# Tuning a nanobody against a bacterial cupin protein

The target is a cupin domain-containing protein from bacteria. The site spans several strands and their neighbouring loops, and offers a mix of aromatic, aliphatic and acidic side chains.

Target sequence: MIPIISAHSAKGAFFKVLATTEKSQVAVMTLEPGEDSGEGDIHTGDQVIYILEGEARVVVKDEEGIARKGDVTVIPAQSPHRIYNNVGATLFFLSFYSSPEY

Starting nanobody, 125 residues: QVQLVESGGGSVQAGGSLRLSCAASGQIRRILAMGWFRQAPGKEREGVAALLVGGDITYYADSVKGRFTVSLDNAKNTVYLQMNSLKPEDTALYYCAAGERFSRGELPESYVNYWGQGTQVTVSA

Co-folded model of the target and the binder:
């Protein structure tokens, strides 16, 4: 049985886990203008982020960059990070956790 | 700025059932986890059950597994604790808890940002 899950159906929720297996976890996050992912984010595994809509300011440790629709970024394990929406449109992105974080 | 209002506590005989409710209001958008703690007289507060608000991931203390079920009604922002097959040792003050963090498979007390006032559950032999 292959689960096929609509990520877009969860758009709007601050954070929604879509699927979890023994080794992988997929979630989405929606940040409205001026919101951010929250302080204190450090994960035991890697986090891969794929931007579905909008623009993200991605801060990892003391480095930062801008990711836009279609961009992928990888946040290595044990890396303090925070994702910001500093523009006037909704930011919607998918995260993969290798291994499950939540 | 988050308010948690518990209800459903009371007295019941061993083997009985109770259902606790906790309605959340205020700035709840960033709440990732909700759950229940309890404190019996003379004991430390302990985690009972918790869930990830945005997923089907739950945690239960070993002492309540198979007897208690935590669930969430997203439309009402209300978490429930269905307590079946109650035992006298389940007697405690039960607290609703909410946190902006969730550790895989649990809600540690250190992650709790907001507490309810507690509702008493008394189970007589």

Every structure and change in binding described here is predicted, not measured. Residues are numbered sequentially along each chain, without an antibody numbering scheme. Each mutant is built on, and compared with, the best design so far, called the current lead.

## The hydrophobic patch facing CDR1 and CDR2

My read on L32I is a probable gain in predicted affinity. The binder's Leu32, in CDR1, rests against target Phe15, whereas isoleucine reaches both Phe14 and Phe15. Branching closer to the backbone may fit this pair of rings better. The mutation is carried forward.

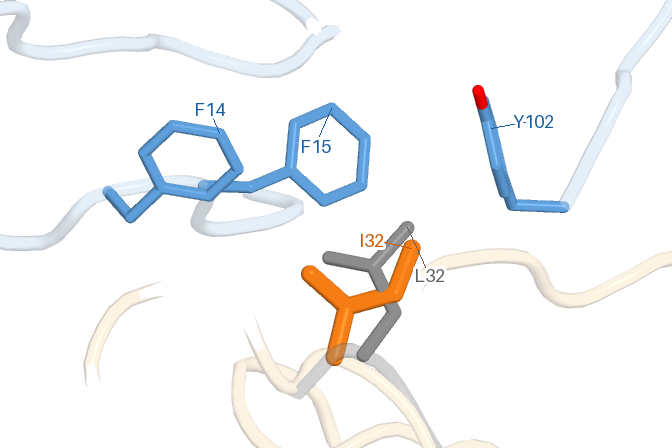
L32I beside target Phe14, Phe15 and Tyr102, with the old side chain in gray, the new one in orange and target residues in blue. In every panel, a dashed line is a polar contact in that particular model; some don't hold up in repeat predictions, and the text doesn't count them.

Next is L52F, and computed affinity worsens sharply. The binder's Leu52, in CDR2, sits against target Phe15 and Val17, but the mutant cannot be placed reliably on the target. Phenylalanine is also hydrophobic, so its size and shape are the likelier problem. Leucine stays.

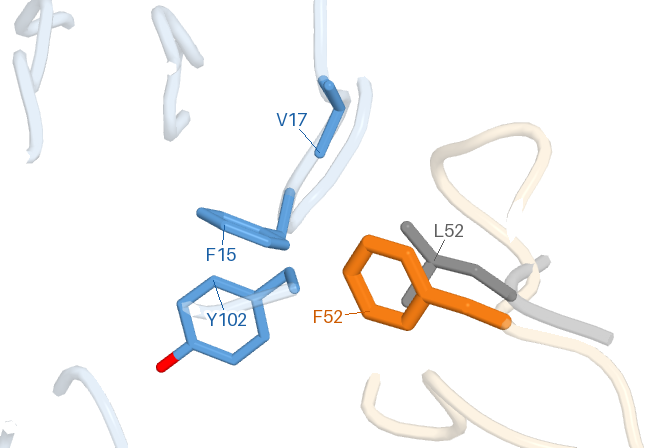
L52F with target Phe15, Val17 and Tyr102.

The sequence containing I32T is predicted to bind more loosely. Threonine retains the contact with target Phe14 but loses Phe15. It branches like isoleucine, yet is smaller and more polar, which probably suits an aromatic surface less well. The current lead keeps Ile32.

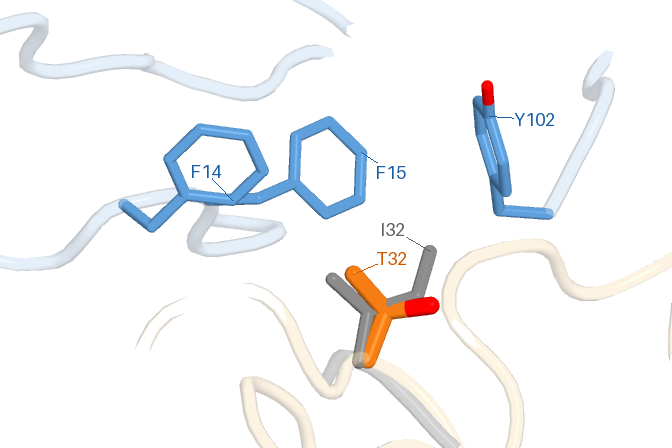
I32T with target Phe14, Phe15 and Tyr102.

## Target backbone and acidic loop contacts

In this model, R29Q appears to leave the nanobody far worse at binding. Its CDR1 Arg29 forms a salt bridge with target Glu35, lies against Phe14 and Glu35, and hydrogen-bonds to the backbone of Gly12 and Thr30. The mutant has no dependable bound structure. Glutamine can donate hydrogen bonds, but may lack the necessary reach and charge.

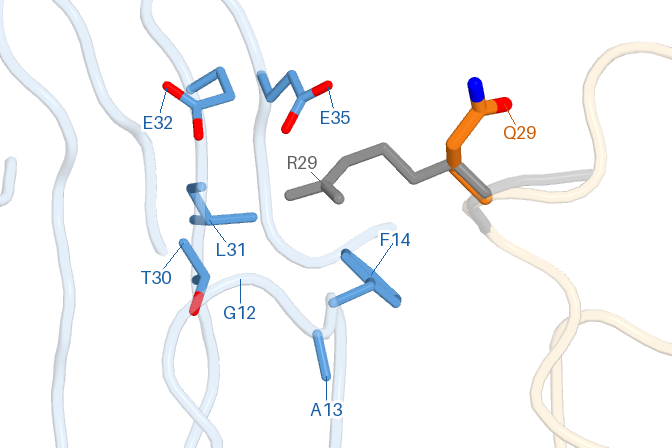
R29Q among target Gly12, Phe14, Thr30 and Glu35.

The modelled interaction of the R29Y mutant loses much strength against the current lead, and its placement is uncertain. Tyrosine could in principle stack on target Phe14, but it cannot replace arginine's salt bridge to Glu35.

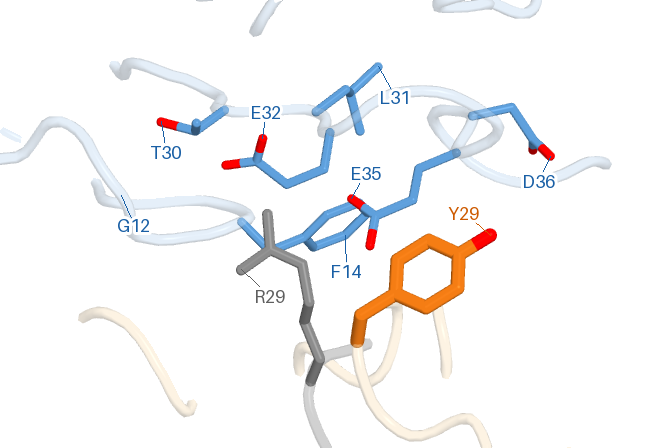
R29Y near target Phe14, Thr30, Glu35 and Asp36.

For G54Y, my read is a large loss in predicted affinity. The binder's Gly54, in CDR2, shares a main-chain hydrogen bond with target Val17, and no convincing complex emerges with tyrosine. Having no side chain, glycine may permit a close approach or backbone bend that tyrosine prevents.

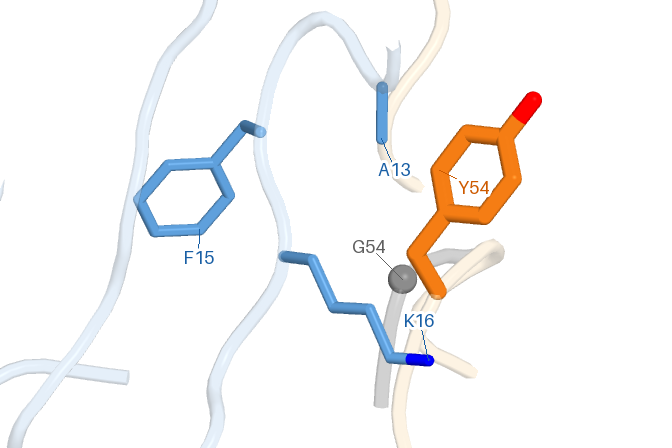
G54Y with target Ala13, Phe15 and Lys16.

With R29S, computed affinity falls steeply. The bound arrangement is unresolved, but serine is presumably too short to reach the target backbone and Glu35 as arginine does. Excess bulk therefore cannot explain every loss here.

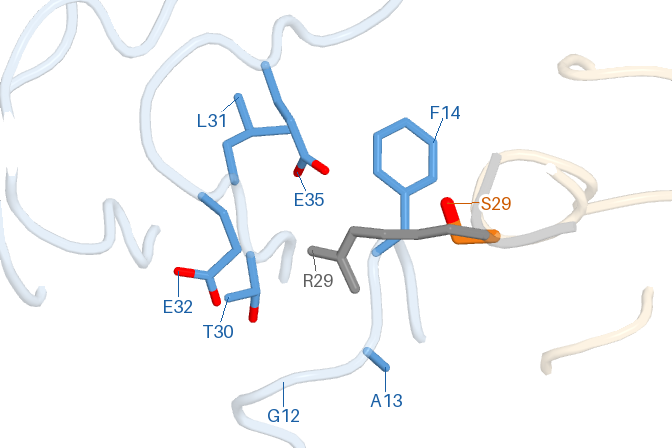
R29S among target Gly12, Phe14, Thr30 and Glu35.

The sequence carrying R29F is expected to bind far more loosely, again without a trustworthy structure. Phenylalanine offers a surface for packing, but none of arginine's charge or side-chain hydrogen bonds. The current lead retains Arg29.

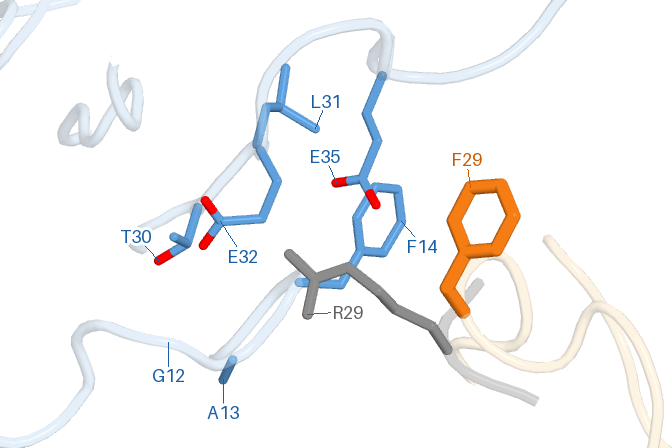
R29F near target Gly12, Phe14, Thr30 and Glu35.

## Across the CDR loops

In this model, G54F/F102L leaves the nanobody much worse at binding. In the current lead, Gly54 bonds to target Val17, and Phe102 of CDR3 touches the target's terminal Tyr102. The mutant's contacts cannot be read with confidence. The result echoes G54Y, although either mutation could contribute, and neither is kept.

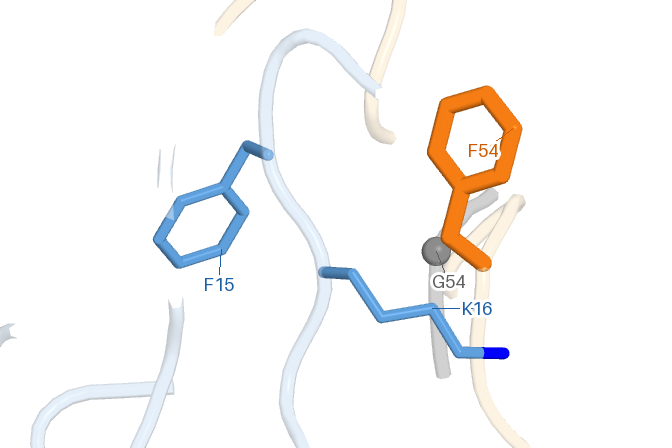
G54F with target Phe15 and Lys16.

The R29V/R30S mutant makes a far weaker predicted interaction than the current lead. Besides Arg29, it removes the binder's Arg30, which leans on target Phe14 and holds Asp36 through a salt bridge and a hydrogen bond to its backbone. No reliable binding mode remains, plausibly because both links to the acidic loop are gone.

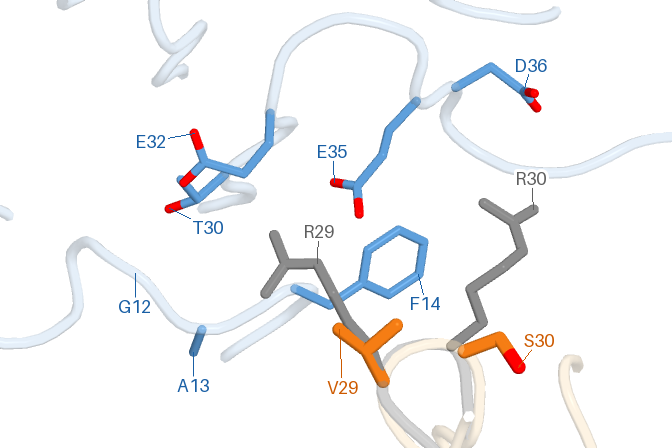
R29V/R30S laid onto the earlier design's pose, beside target Phe14, Glu35 and Asp36.

I read S103R/V112I as a probable gain in computed affinity. In CDR3, Ser103 only grazes target Glu101, and its arginine replacement brushes both Thr44 and Glu101. Binder position 112 makes no lasting contact before or after. Attraction to the glutamate may help, but this pair of mutations does not reveal which deserves credit. Both are carried forward.

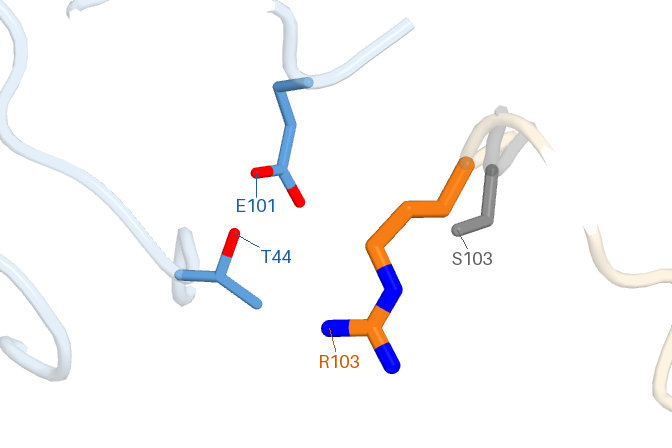
S103R with target Thr44 and Glu101.

Next comes R29W/R30S, and predicted affinity worsens greatly. The mutant has no well-defined position on the target. Neither tryptophan nor serine can reproduce the salt bridges to target Glu35 and Asp36, a likely reason for the loss. Both arginines stay.

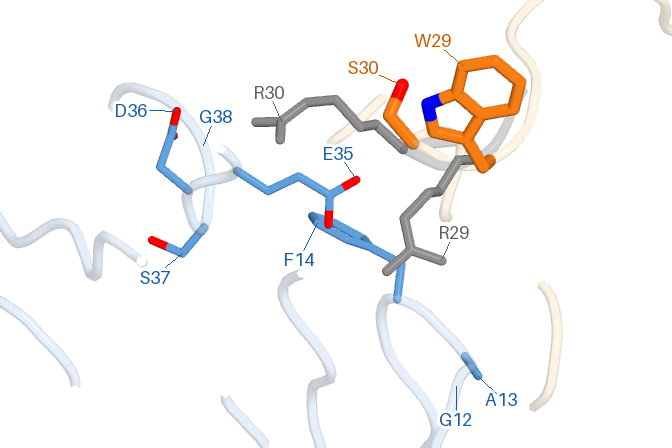
R29W/R30S laid onto the earlier design's pose, near target Phe14, Glu35 and Asp36.

The sequence containing E100K is predicted to bind more tightly. Neither glutamate nor lysine at this CDR3 position touches the target consistently, so contacts do not explain the gain. Reversing the charge might favor approach to an acidic site, or alter the loop's shape. Lys100 joins the current lead.

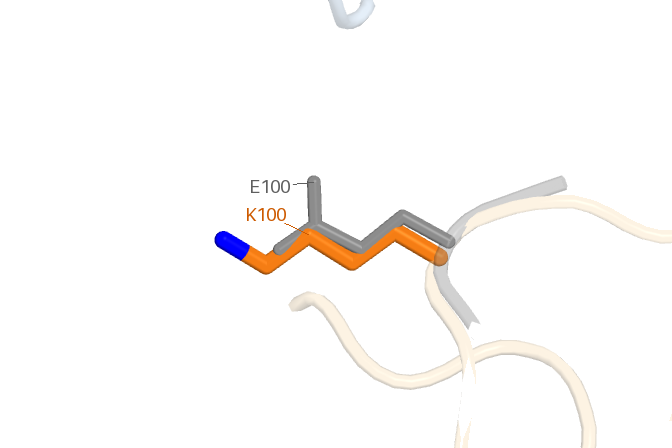
E100K, with no target residue close enough to be drawn.

In this model, R30N appears to make the nanobody worse at binding. Asparagine still meets target Phe14 but loses both the salt bridge and the hydrogen bond to Asp36. This suggests that the binder's Arg30 contributes more than packing, and it is retained.

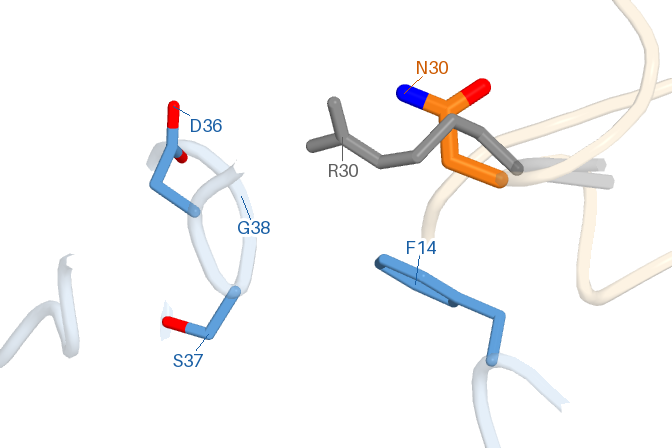
R30N with target Phe14, Asp36, Ser37 and Gly38.

The modelled interaction of L52P/G54I is much weaker than that of the current lead. The binder's Leu52 by now touches target Phe15, Val17 and Tyr102, whereas proline holds none of them. Isoleucine at binder position 54 meets target Lys16, but the main-chain bond to Val17 disappears. Either loss could matter, and both mutations are dropped.

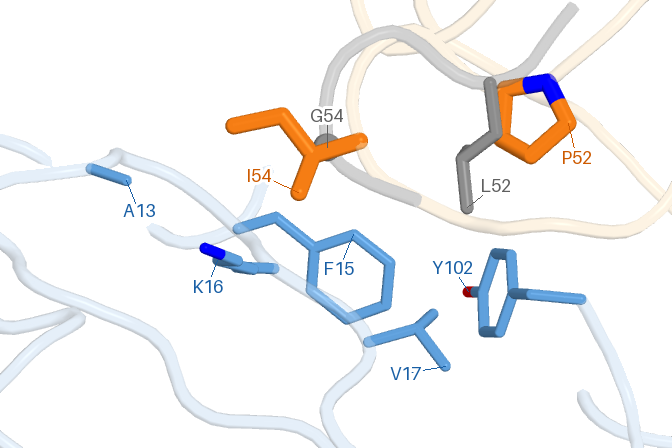
L52P/G54I with target Phe15, Lys16, Val17 and Tyr102.

## CDR3 and the target's C-terminus

My read on F102M is a probable loss in predicted affinity. Methionine still touches target Tyr102, but the binder's Ile57 loses its own contact with that ring. A rigid phenylalanine may organize this cluster better than a flexible chain does, and it stays.

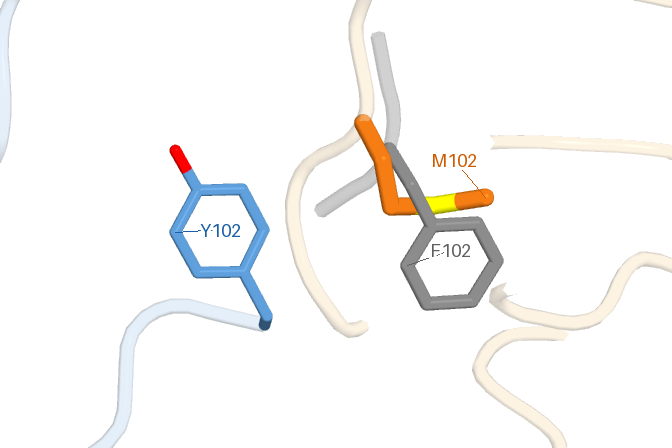
Binder mutation F102M beside target Tyr102.

With R103G, computed affinity worsens. In the current lead, Arg103 now forms a salt bridge with target Glu101, while glycine makes no stable contact. The binder's Leu52 and Phe102 also lose target Tyr102, and its Arg104 loses a main-chain hydrogen bond to Glu101. Lost charge, added flexibility or both may loosen this region.

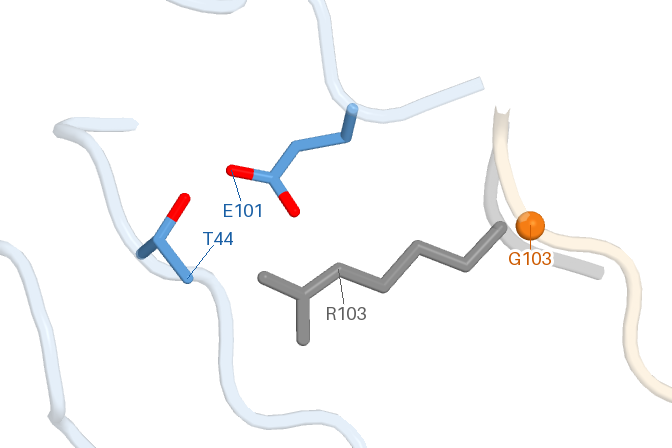
R103G with target Thr44 and Glu101.

## The whole interface

The best design carries L32I/E100K/S103R/V112I. It is predicted to bind far better than the starting nanobody, and its interface is modelled with moderate confidence.

Final sequence: QVQLVESGGGSVQAGGSLRLSCAASGQIRRIIAMGWFRQAPGKEREGVAALLVGGDITYYADSVKGRFTVSLDNAKNTVYLQMNSLKPEDTALYYCAAGKRFRRGELPESYINYWGQGTQVTVSA

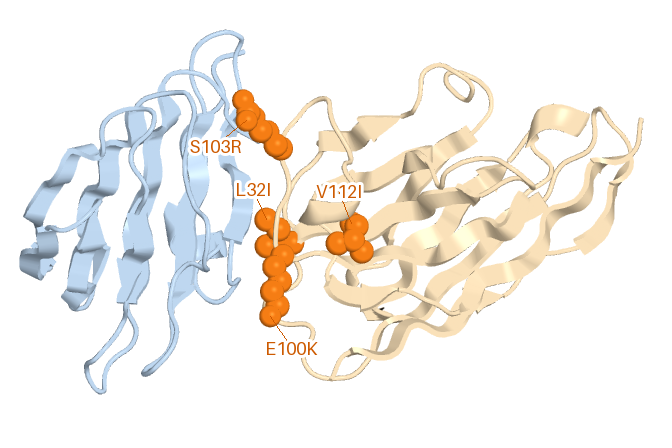
The final complex, with the target in pale blue, the binder in pale orange and side chains that differ from the start as orange spheres.

The predictions favor arginine at binder positions 29 and 30, where it can lie against target Phe14 while pairing with Glu35 and Asp36, respectively. Every tested replacement of Arg29, whether small, polar or aromatic, carries a large predicted cost. Against the target's Phe14, Phe15 and Val17, they favor aliphatic side chains: Ile32, which retains only its Phe14 contact in the final model, and Leu52. Binder Gly54 supplies the main-chain bond to Val17.

At the target's C-terminus, the favored design surrounds Tyr102 with binder Leu52, Ile57, Phe102 and Arg104, and pairs target Glu101 with binder Arg103. Lysine is also preferred to glutamate at binder position 100, despite making no steady contact. The binder changes that the predictions disfavor are removing the arginines at 29, 30 or 103, adding bulk at 54, and placing threonine at 32, phenylalanine at 52 or methionine at 102.